# Shaping a two-helix minibinder against dihydrofolate reductase

The surface covered by this binder combined short helices and loops, with hydrophobic side chains lying among charged ones. It belonged to dihydrofolate reductase from Micrococcales, an enzyme of folate metabolism. All structures and outcomes here were computed, and none was tested by experiment.

Target sequence: MQRGFEQRLTLVAAMGTNRVIGADGDMPWHLSDDLKRFKALTTGGTMIMGRGTWDSIGRALPGRTTVVVTRDRTWSAPGAVVAHSLAEALAGAPDGELFVVGGGEIYAQTIDLADRLELTLVDQAPEGETVFPEVDPARWHETAREQRDGFAWVTYERS

Starting binder, 66 residues: SKEEERERLEDKLDLLAYMHARYKRLIKRMKKKGASEKDVKELERMAKKIEEQLEVIEKALEELEQ

Computed backbone of the complex, before any changes:
């Protein structure tokens, strides 16, 4: 485990009851509301993401620093800070809170380093092969829950 | 207020950015599958309209920084 940074690290994700993530727009249930929450969580901080997640947004969003992790040393995009490893992204991030916002590989590599999980738990079980890591109840405890019709926003903090 | 307008514009920008990227991915998939020129052009027209709206919003946010 490499904890070479001091900033608070939060994973932000939306998933179904089967933990499937990144179902290519198949969960449109509350896109507007979930995006507003996402903005509220991440504004003022640094978002860390893989190329696939960058492609799902397509541009840098205002009020947040965006770091894209890729091994492709020729890749760039306007408004994206490029890191060539997850360790580089985490170690080089500016002061303030860090947010991992996907995809599945990045979540898997960072959950053991994270301080907090901010999850949208959707009452659907979409098809998909990419899943969010198991949230081990021995290591994580729920500190907040906001129930909505068909989904909930849930905060976990490390025990 | 000025802060409320900024938040409204930023919310709309986030939503439109996501929608724009979804249209571009769909267009790429349809071209790869050999979809009709008419169908692809309609989606490209929609994506262009979203891009124009994004530009308007970005300008409005710049003006609020004065």
């Amino acid at each position: 485990m490499q904890r070479g940074f001091e900033q608070r690290l939060t994973l932000v994700a939306a998933m179904g009851t089967n933990r499937v993530i990144g179902a290519d727009g198949d969960m449109p249930w509350h896109l507007s509301d979930d995006l507003k929450r996402f903005k509220a969580l991440t504004t003022g901080g640094t978002m860390i993401m893989g190329r696939g997640t960058w492609d799902s947004i397509g541009r840098a969003l205002p009020g947040r620093t965006t770091v894209v992790v890729t091994r492709d040393r020729t890749w760039s995009a306007p408004g994206a800070v490029v890191a060539h490893s997850l360790a580089e992204a985490l170690a080089g991030a500016p002061d303030g809170e860090l947010f991992v916002v996907g995809g599945g590989e990045i979540y898997a590599q960072t959950i053991d380093l994270a301080d907090r999980l901010e999850l949208t738990l959707v009452d659907q079980a979409p098809e998909g092969e990419t899943v969010f890591p198991e949230v081990d109840p021995a290591r994580w405890h729920e500190t907040a829950r906001e129930q909505r019709d068909g989904f909930a926003w849930v905060t976990y903090e490390r025990s | 207020s000025k802060e409320e307008e900024r938040e409204r514009l930023e919310d709309k920008l986030d939503l439109l950015a996501y929608m724009h990227a979804r249209y571009k991915r769909l267009i790429k998939r349809m071209k790869k599958k050999g979809a009709s020129e008419k169908d692809v052009k309609e989606l490209e027209r929609m994506a262009k309209k979203i891009e124009e709206q994004l530009e308007v919003i970005e300008k409005a946010l710049e003006e609020l920084e004065q």

At the start, the binder's first helix made most of the contacts, while its second helix reached the target's Arg59. In each round, a script changed the current lead, meaning the best design so far, and the variant was compared with it.

## Round 1: Arg25Glu

Computed against the starting design, Arg25Glu was negative for binding. The binder's Arg25 had formed a salt bridge with the target's Asp24 and a hydrogen bond to the backbone of its Asp55. Glutamate could supply neither and would bring like charges together, which may explain why the variant had no reliable pose. The change was dropped.

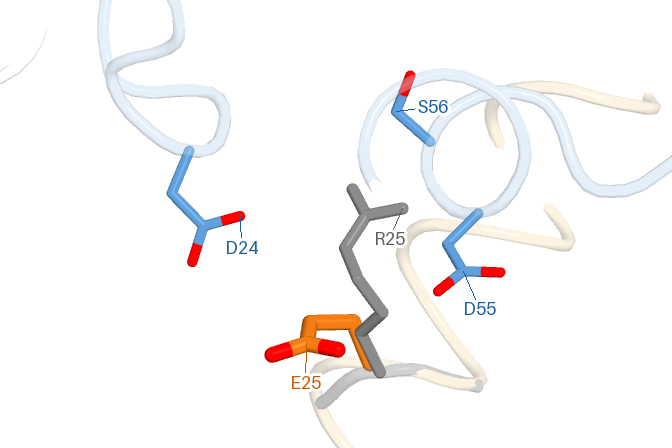
Arg25Glu is overlaid on the earlier pose, with the old side chain gray, the new one orange and the target's Asp24, Asp55 and Ser56 blue. Dashes in these pictures mark polar contacts in a single prediction; the text goes by what most predictions agree on, which may be fewer bonds.

## Round 2: Ile27Val

Modeling suggested that, with Ile27Val, the binder gained affinity for the target. The change removed one carbon from a side chain in the first helix. Neither residue touched the target consistently, so the contacts did not explain the gain. The variant became the current lead.

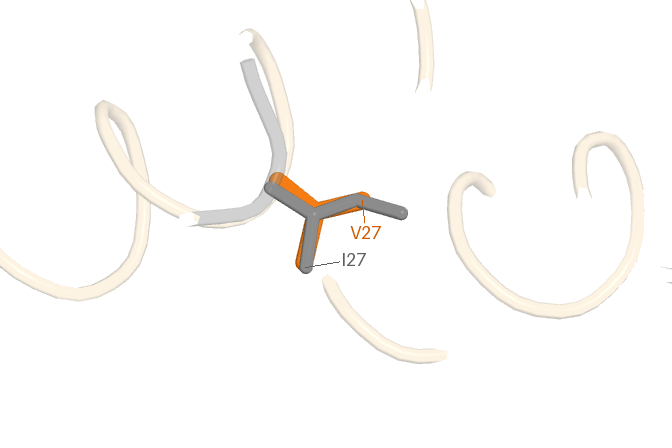
Ile27Val is shown with no target residue close enough to draw.

## Round 3: Glu58Leu

After Glu58Leu, the binder was predicted to bind far more loosely. Glu58, in its second helix, had formed a salt bridge with the target's Arg59. With uncharged leucine there, no dependable pose emerged, suggesting that this design relied on the charge pair. Glu58 stayed.

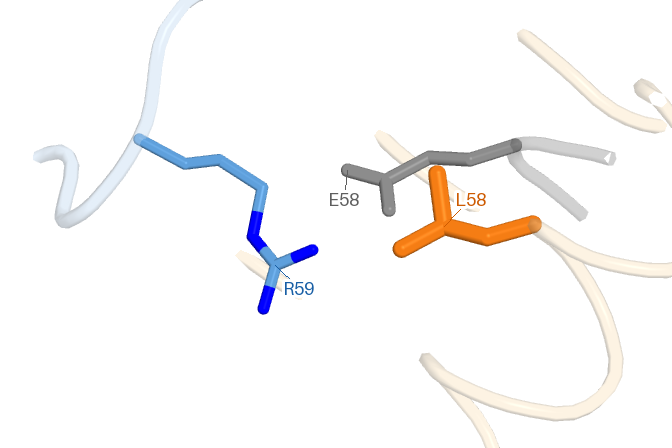
Glu58Leu is shown beside the target's Arg59.

## Round 4: Asp11Trp

Predicted binding after Asp11Trp moved sharply downward from the current lead. The binder's Asp11 had rested against the target's Lys36 and formed a salt bridge with its Lys39. Tryptophan removed the negative charge and added a bulky ring, and the variant could not be placed with confidence. Either effect could have contributed, and the change was discarded.

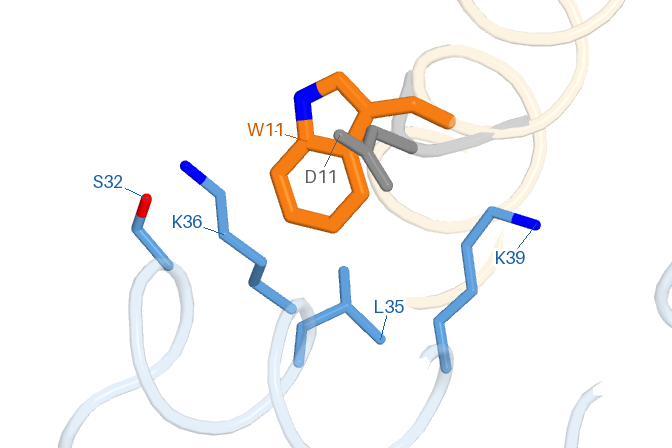
Asp11Trp is shown with the target's Ser32, Leu35, Lys36 and Lys39.

## Round 5: Asp14Phe, Tyr18Met, Lys33Phe and Glu58Leu

For Asp14Phe, Tyr18Met, Lys33Phe and Glu58Leu together, the computed verdict was a gain. The binder's Asp14 had touched the target's Leu61 and formed a salt bridge with its Arg64. Phe14 gave up that bridge but packed against both residues, as well as the target's Phe38 and Lys39. One turn along, Met18 kept tyrosine's contacts with the target's Leu35 and Ile57 and added Phe38 and Leu61. An aromatic ring and a flexible nonpolar chain plausibly suited this hydrophobic patch.

The binder's Phe33 lay against the target's Glu127 and Gly128, where lysine had made no steady contact, while Leu58 only grazed the target's Arg59. The pose shifted too. The binder's Arg22 gained contact with the target's Leu31 and a salt bridge to its Asp34, and the binder's Leu15 reached the target's Lys36. In exchange, the binder's Glu10 and Leu54 let go of the target's Lys39 and Arg59, respectively.

All four changes were carried forward, though none could be credited alone. Glu58Leu, so costly by itself, was evidently tolerable in this company.

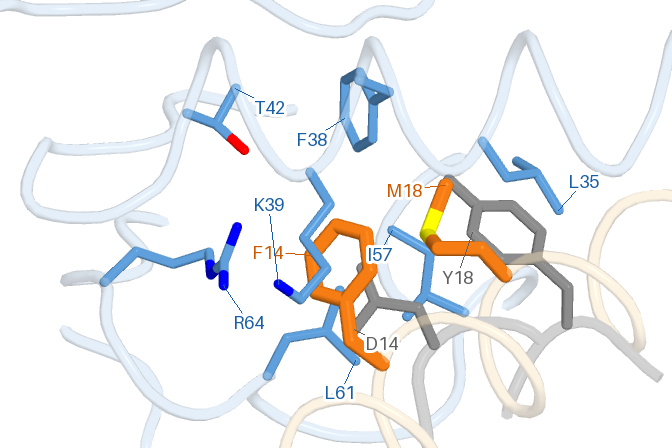
Asp14Phe and Tyr18Met are shown among the target's Leu35, Phe38, Lys39, Thr42, Ile57, Leu61 and Arg64.

## Round 6: Glu37Gln

The modeled interaction of the Glu37Gln variant kept about the strength of the current lead. This position in the binder's second helix made no steady target contact with either residue, so its charge probably mattered little. Glu37 was retained.

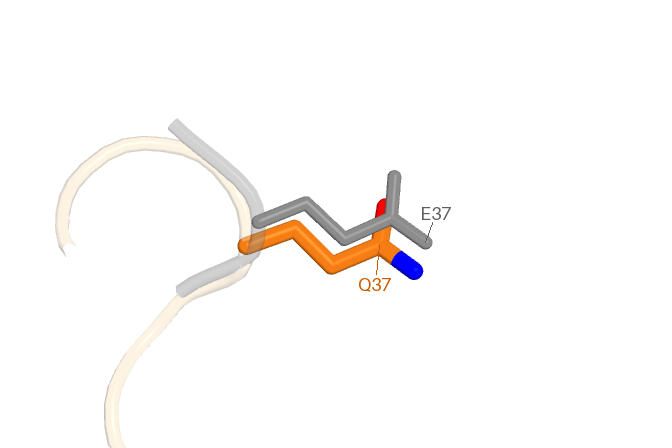
Glu37Gln is shown with no target residue within drawing range.

## Round 7: Leu13Tyr, Arg22Lys, Arg29Asn and Lys32Asn

Computed against the current lead, Leu13Tyr, Arg22Lys, Arg29Asn and Lys32Asn were jointly negative for binding. The binder's Arg22 had formed salt bridges with the target's Asp24 and Asp34 and packed against its Leu31 and Leu35. Lysine paired with the target's Asp26 instead. The binder's Asn29 lost arginine's hydrogen bond to the backbone of the target's Gly22, and Asn32 lost lysine's salt bridge to the target's Glu129.

The binder's Tyr13 added the target's Arg59 and Leu61 to leucine's contact with Pro62, but the pose shifted and the binder's Met18 left the target's Phe38. Long basic side chains seemed to suit the acidic residues here, although no single change could be blamed. The set was dropped.

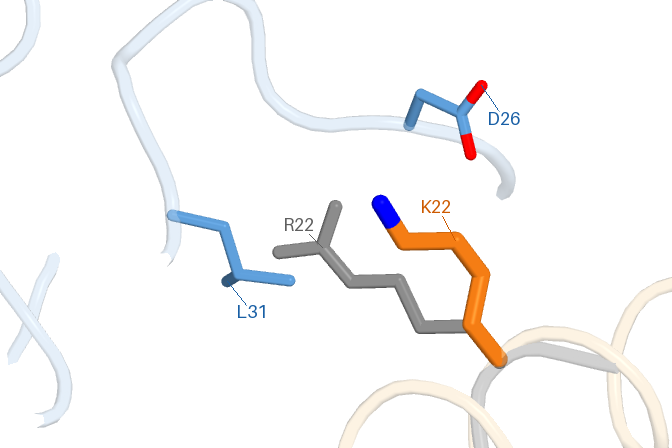
Arg22Lys is shown near the target's Asp26 and Leu31, with the old binder overlaid on the new pose.

## Round 8: Asp11Glu, Met19Trp, Arg25Leu and Leu58Ile

Modeling suggested that, with Asp11Glu, Met19Trp, Arg25Leu and Leu58Ile, the binder lost much of its affinity. Of the four original side chains, only Asp11 had a firm contact, with the target's Lys39. The others had merely brushed the target. Glutamate kept the charge but lengthened the reach, and tryptophan added bulk near the target's Leu31 and Leu35. With no trustworthy pose, the causes could not be separated, and nothing was kept.

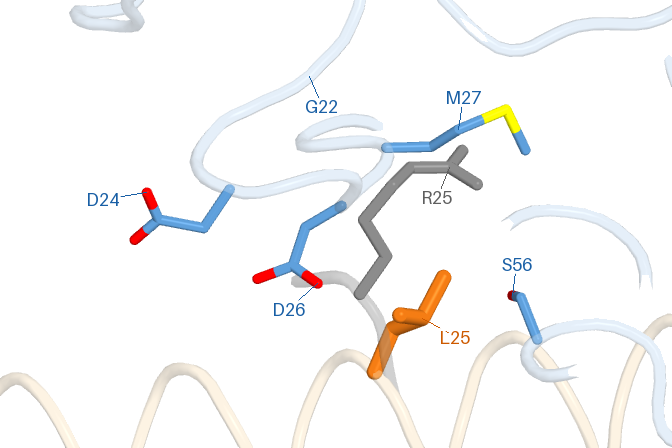
Arg25Leu is shown with the target's Gly22, Asp24, Asp26, Met27 and Ser56.

## Round 9: His20Gly

After His20Gly, the binder was expected to bind about as before. Neither residue held a steady target contact, though elsewhere the binder's Glu51 gained a salt bridge with the target's Arg59. Glycine tends to destabilize helices, but no net cost appeared here. The current lead kept His20.

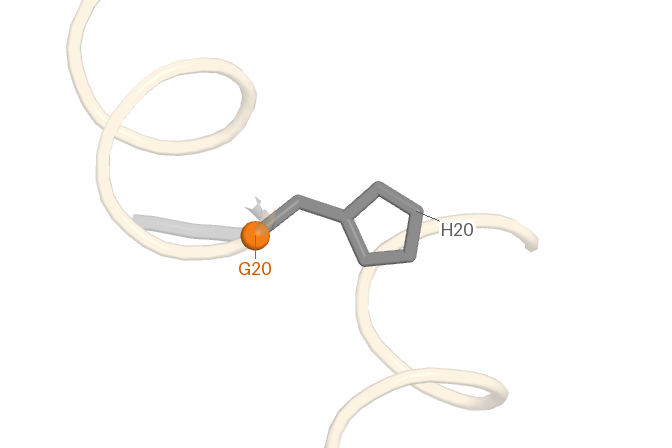
His20Gly is shown with no target residue near enough to appear.

## Round 10: Asp11Gln

Predicted binding after Asp11Gln moved steeply downward. Glutamine could not reproduce the salt bridge to the target's Lys39, and no convincing pose was found. Since it is much smaller than tryptophan, bulk alone was an unlikely explanation for the losses at this binder position. A short, acidic side chain seemed to fit best, and Asp11 stayed.

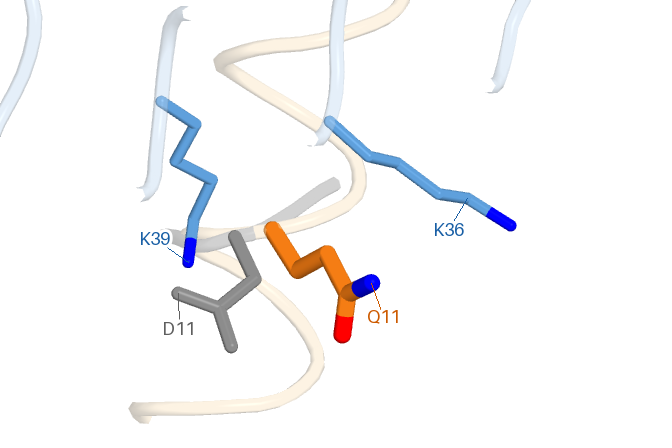
Asp11Gln is shown beside the target's Lys36 and Lys39.

## Round 11: Ala21Leu

For Ala21Leu, the computed verdict was a large loss. The binder's Ala21 had nestled against the target's Ser56 and Ile57, whereas the leucine variant had no reliable pose. Where a methyl group already touches the target, a larger side chain probably pushes the helix away. Alanine was retained.

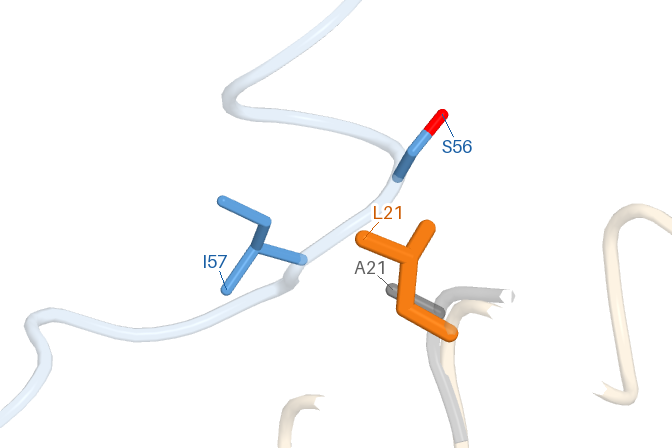
Ala21Leu is shown next to the target's Ser56 and Ile57.

## Round 12: Met19Asn

The modeled interaction of the Met19Asn variant lost considerable strength against the current lead. The binder's Met19 had lightly touched the target's Leu31 and Leu35, and asparagine was just as tentative against His30 and Leu35.

The larger differences lay nearby. The binder's Arg22 lost the target's Leu31 and Asp34, and its Ala21 lost the target's Ser56, although its Arg25 gained a hydrogen bond to that serine. Methionine, which is nonpolar and favors helices, may have helped seat its neighbors. It stayed.

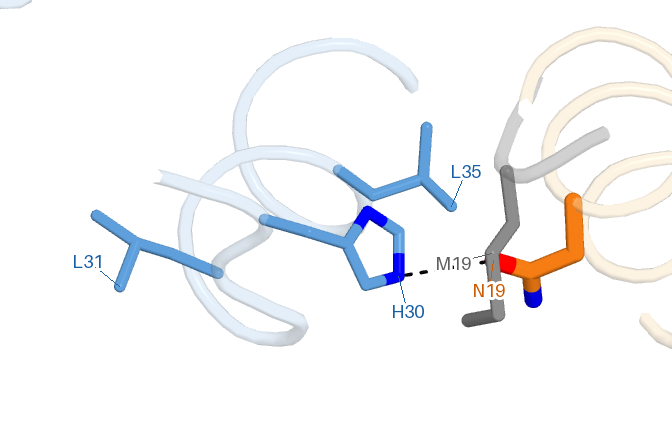
Met19Asn is shown with the target's His30, Leu31 and Leu35.

## Round 13: Ala17Ser

Computed against the current lead, Ala17Ser was positive for binding. The binder's Ala17 had only skimmed the target's Ile57, Arg59 and Leu61. Serine formed a hydrogen bond with Arg59, and the binder's Leu13 also came to rest against that arginine. The hydroxyl apparently supplied a polar partner while taking up little extra room. The variant became the current lead.

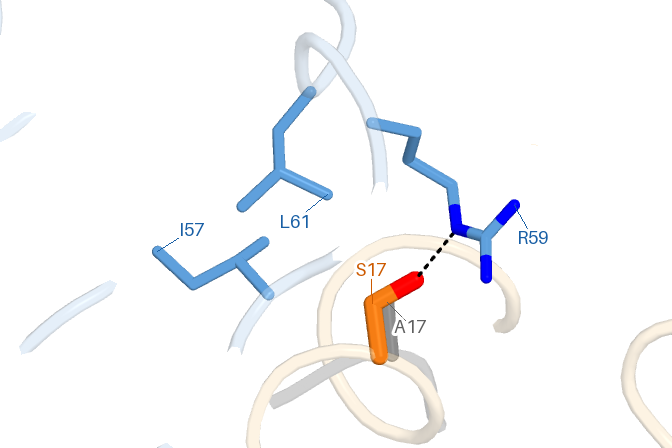
Ala17Ser is shown with the target's Ile57, Arg59 and Leu61.

## Round 14: Leu13Asn, Leu15Met, Met19Pro and Arg25Lys

Modeling suggested that, with Leu13Asn, Leu15Met, Met19Pro and Arg25Lys, the binder suffered a large loss of affinity. Its Leu13 had packed against the target's Arg59 and Pro62, its Leu15 against Leu35 and Lys36, and its Met19 against Leu35, while its Arg25 had hardly reached the target. The variant had no dependable pose. Proline was a natural suspect because it breaks helical hydrogen bonding, but it was not tested alone. All four changes were discarded.

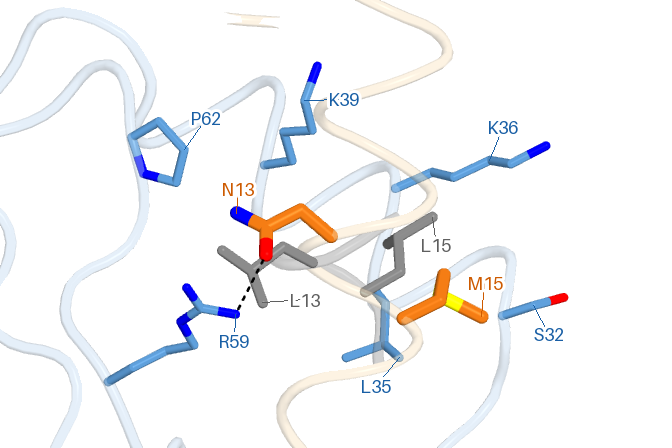
Leu15Met and Leu13Asn are shown with the target's Ser32, Leu35, Lys36, Lys39, Arg59 and Pro62.

## Round 15: Arg25Glu

After Arg25Glu, the binder was predicted to bind more tightly. Its Arg25 now only grazed the target's Gly22, and glutamate made no steady contact. In round 1 this change had removed a salt bridge to the target's Asp24, but here arginine had no such bridge to lose. That could explain why the penalty vanished, though the contacts did not explain the gain. Glu25 was carried forward.

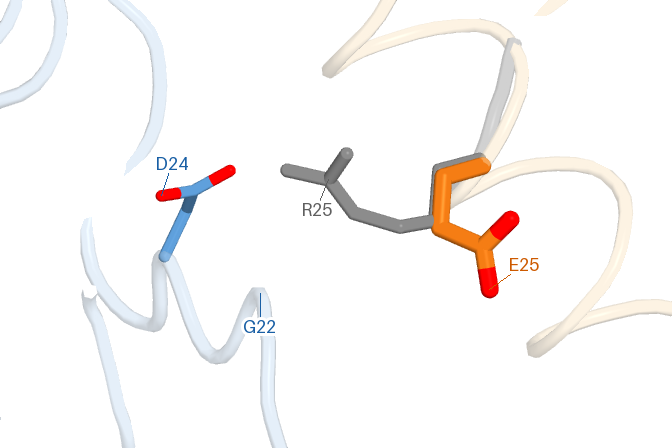
Arg25Glu is shown near the target's Gly22 and Asp24.

## Round 16: Ile57Val

Predicted binding after Ile57Val moved neither appreciably up nor down. Position 57 of the binder, in its second helix, had no steady target contact before or after, which probably made the trim harmless. The current lead was unchanged.

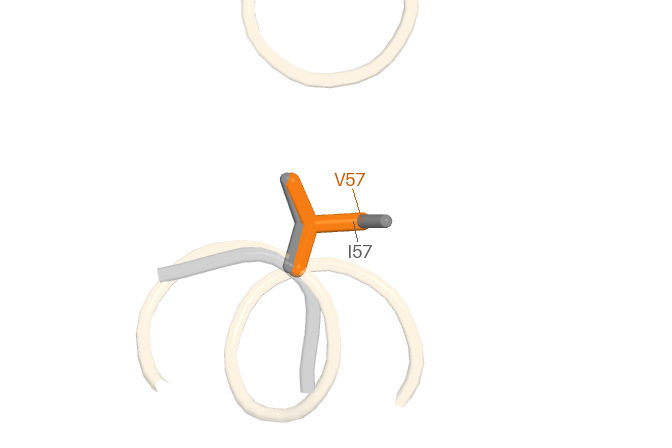
The binder's Ile57Val is shown with no target residue close enough to include.

## Round 17: Leu13Phe

For Leu13Phe, the computed verdict was a heavy loss. Like leucine, phenylalanine packed against the target's Arg59 and Pro62, but the binder's Ser17 lost its hydrogen bond to Arg59. Farther along, the binder's Tyr23 left the target's Leu31, and its Arg29 lost a hydrogen bond to the backbone of the target's Glu127. The ring may have nudged the whole helix out of position. Leu13 stayed.

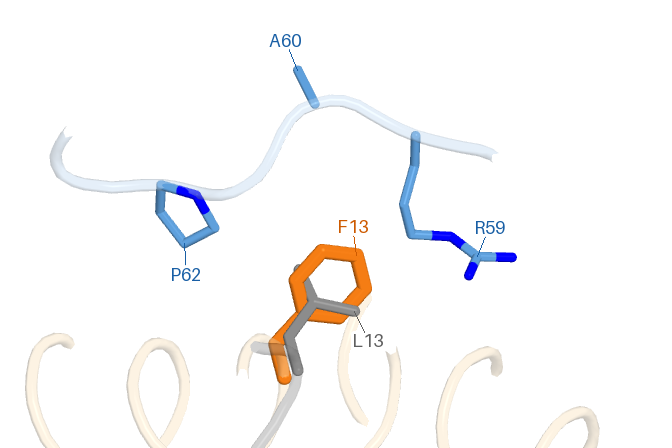
Leu13Phe is shown beside the target's Arg59, Ala60 and Pro62.

## The resulting design

The best design was the lead from round 15, carrying Asp14Phe, Ala17Ser, Tyr18Met, Arg25Glu, Ile27Val, Lys33Phe and Glu58Leu. It was predicted to bind far better than the starting design, with a confidently modeled interface.

Final sequence: SKEEERERLEDKLFLLSMMHARYKELVKRMKKFGASEKDVKELERMAKKIEEQLEVILKALEELEQ

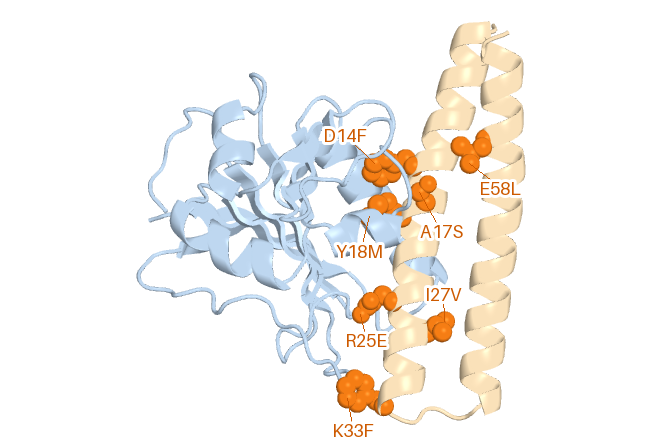
The final complex is shown with the target pale blue, the binder pale orange and the side chains that differ from the start as orange spheres.

## What this target wants from a binder

The predictions favored a helix with a nonpolar center. The binder's Phe14 and Met18 covered the target's Leu35, Phe38, Ile57 and Leu61, flanked by the binder's Leu15 and Met19. The binder's Tyr23, Leu26 and Phe33 extended the packing to the target's Met27, Leu31, Glu127 and Gly128. Because Phe14, Met18 and Phe33 arrived together, their separate contributions remained unknown.

Around that center, the predictions favored well-matched polar partners: the binder's Asp11 for the target's Lys39, Ser17 for Arg59, and Arg22 for Asp24 and Asp34. The binder's Arg29 and Lys32 held the target's loop from Glu127 to Glu129, though they and Arg22 were only changed as a group.

The predictions argued against replacing the binder's Asp11, enlarging its Ala21, or putting an aromatic ring at position 13 or asparagine at 19. Positions 20, 37 and 57 tolerated the changes tried. At binder positions 25 and 58, the favored side chain depended on the rest of the design, so a salt bridge there was best given up only when other contacts could hold the pose.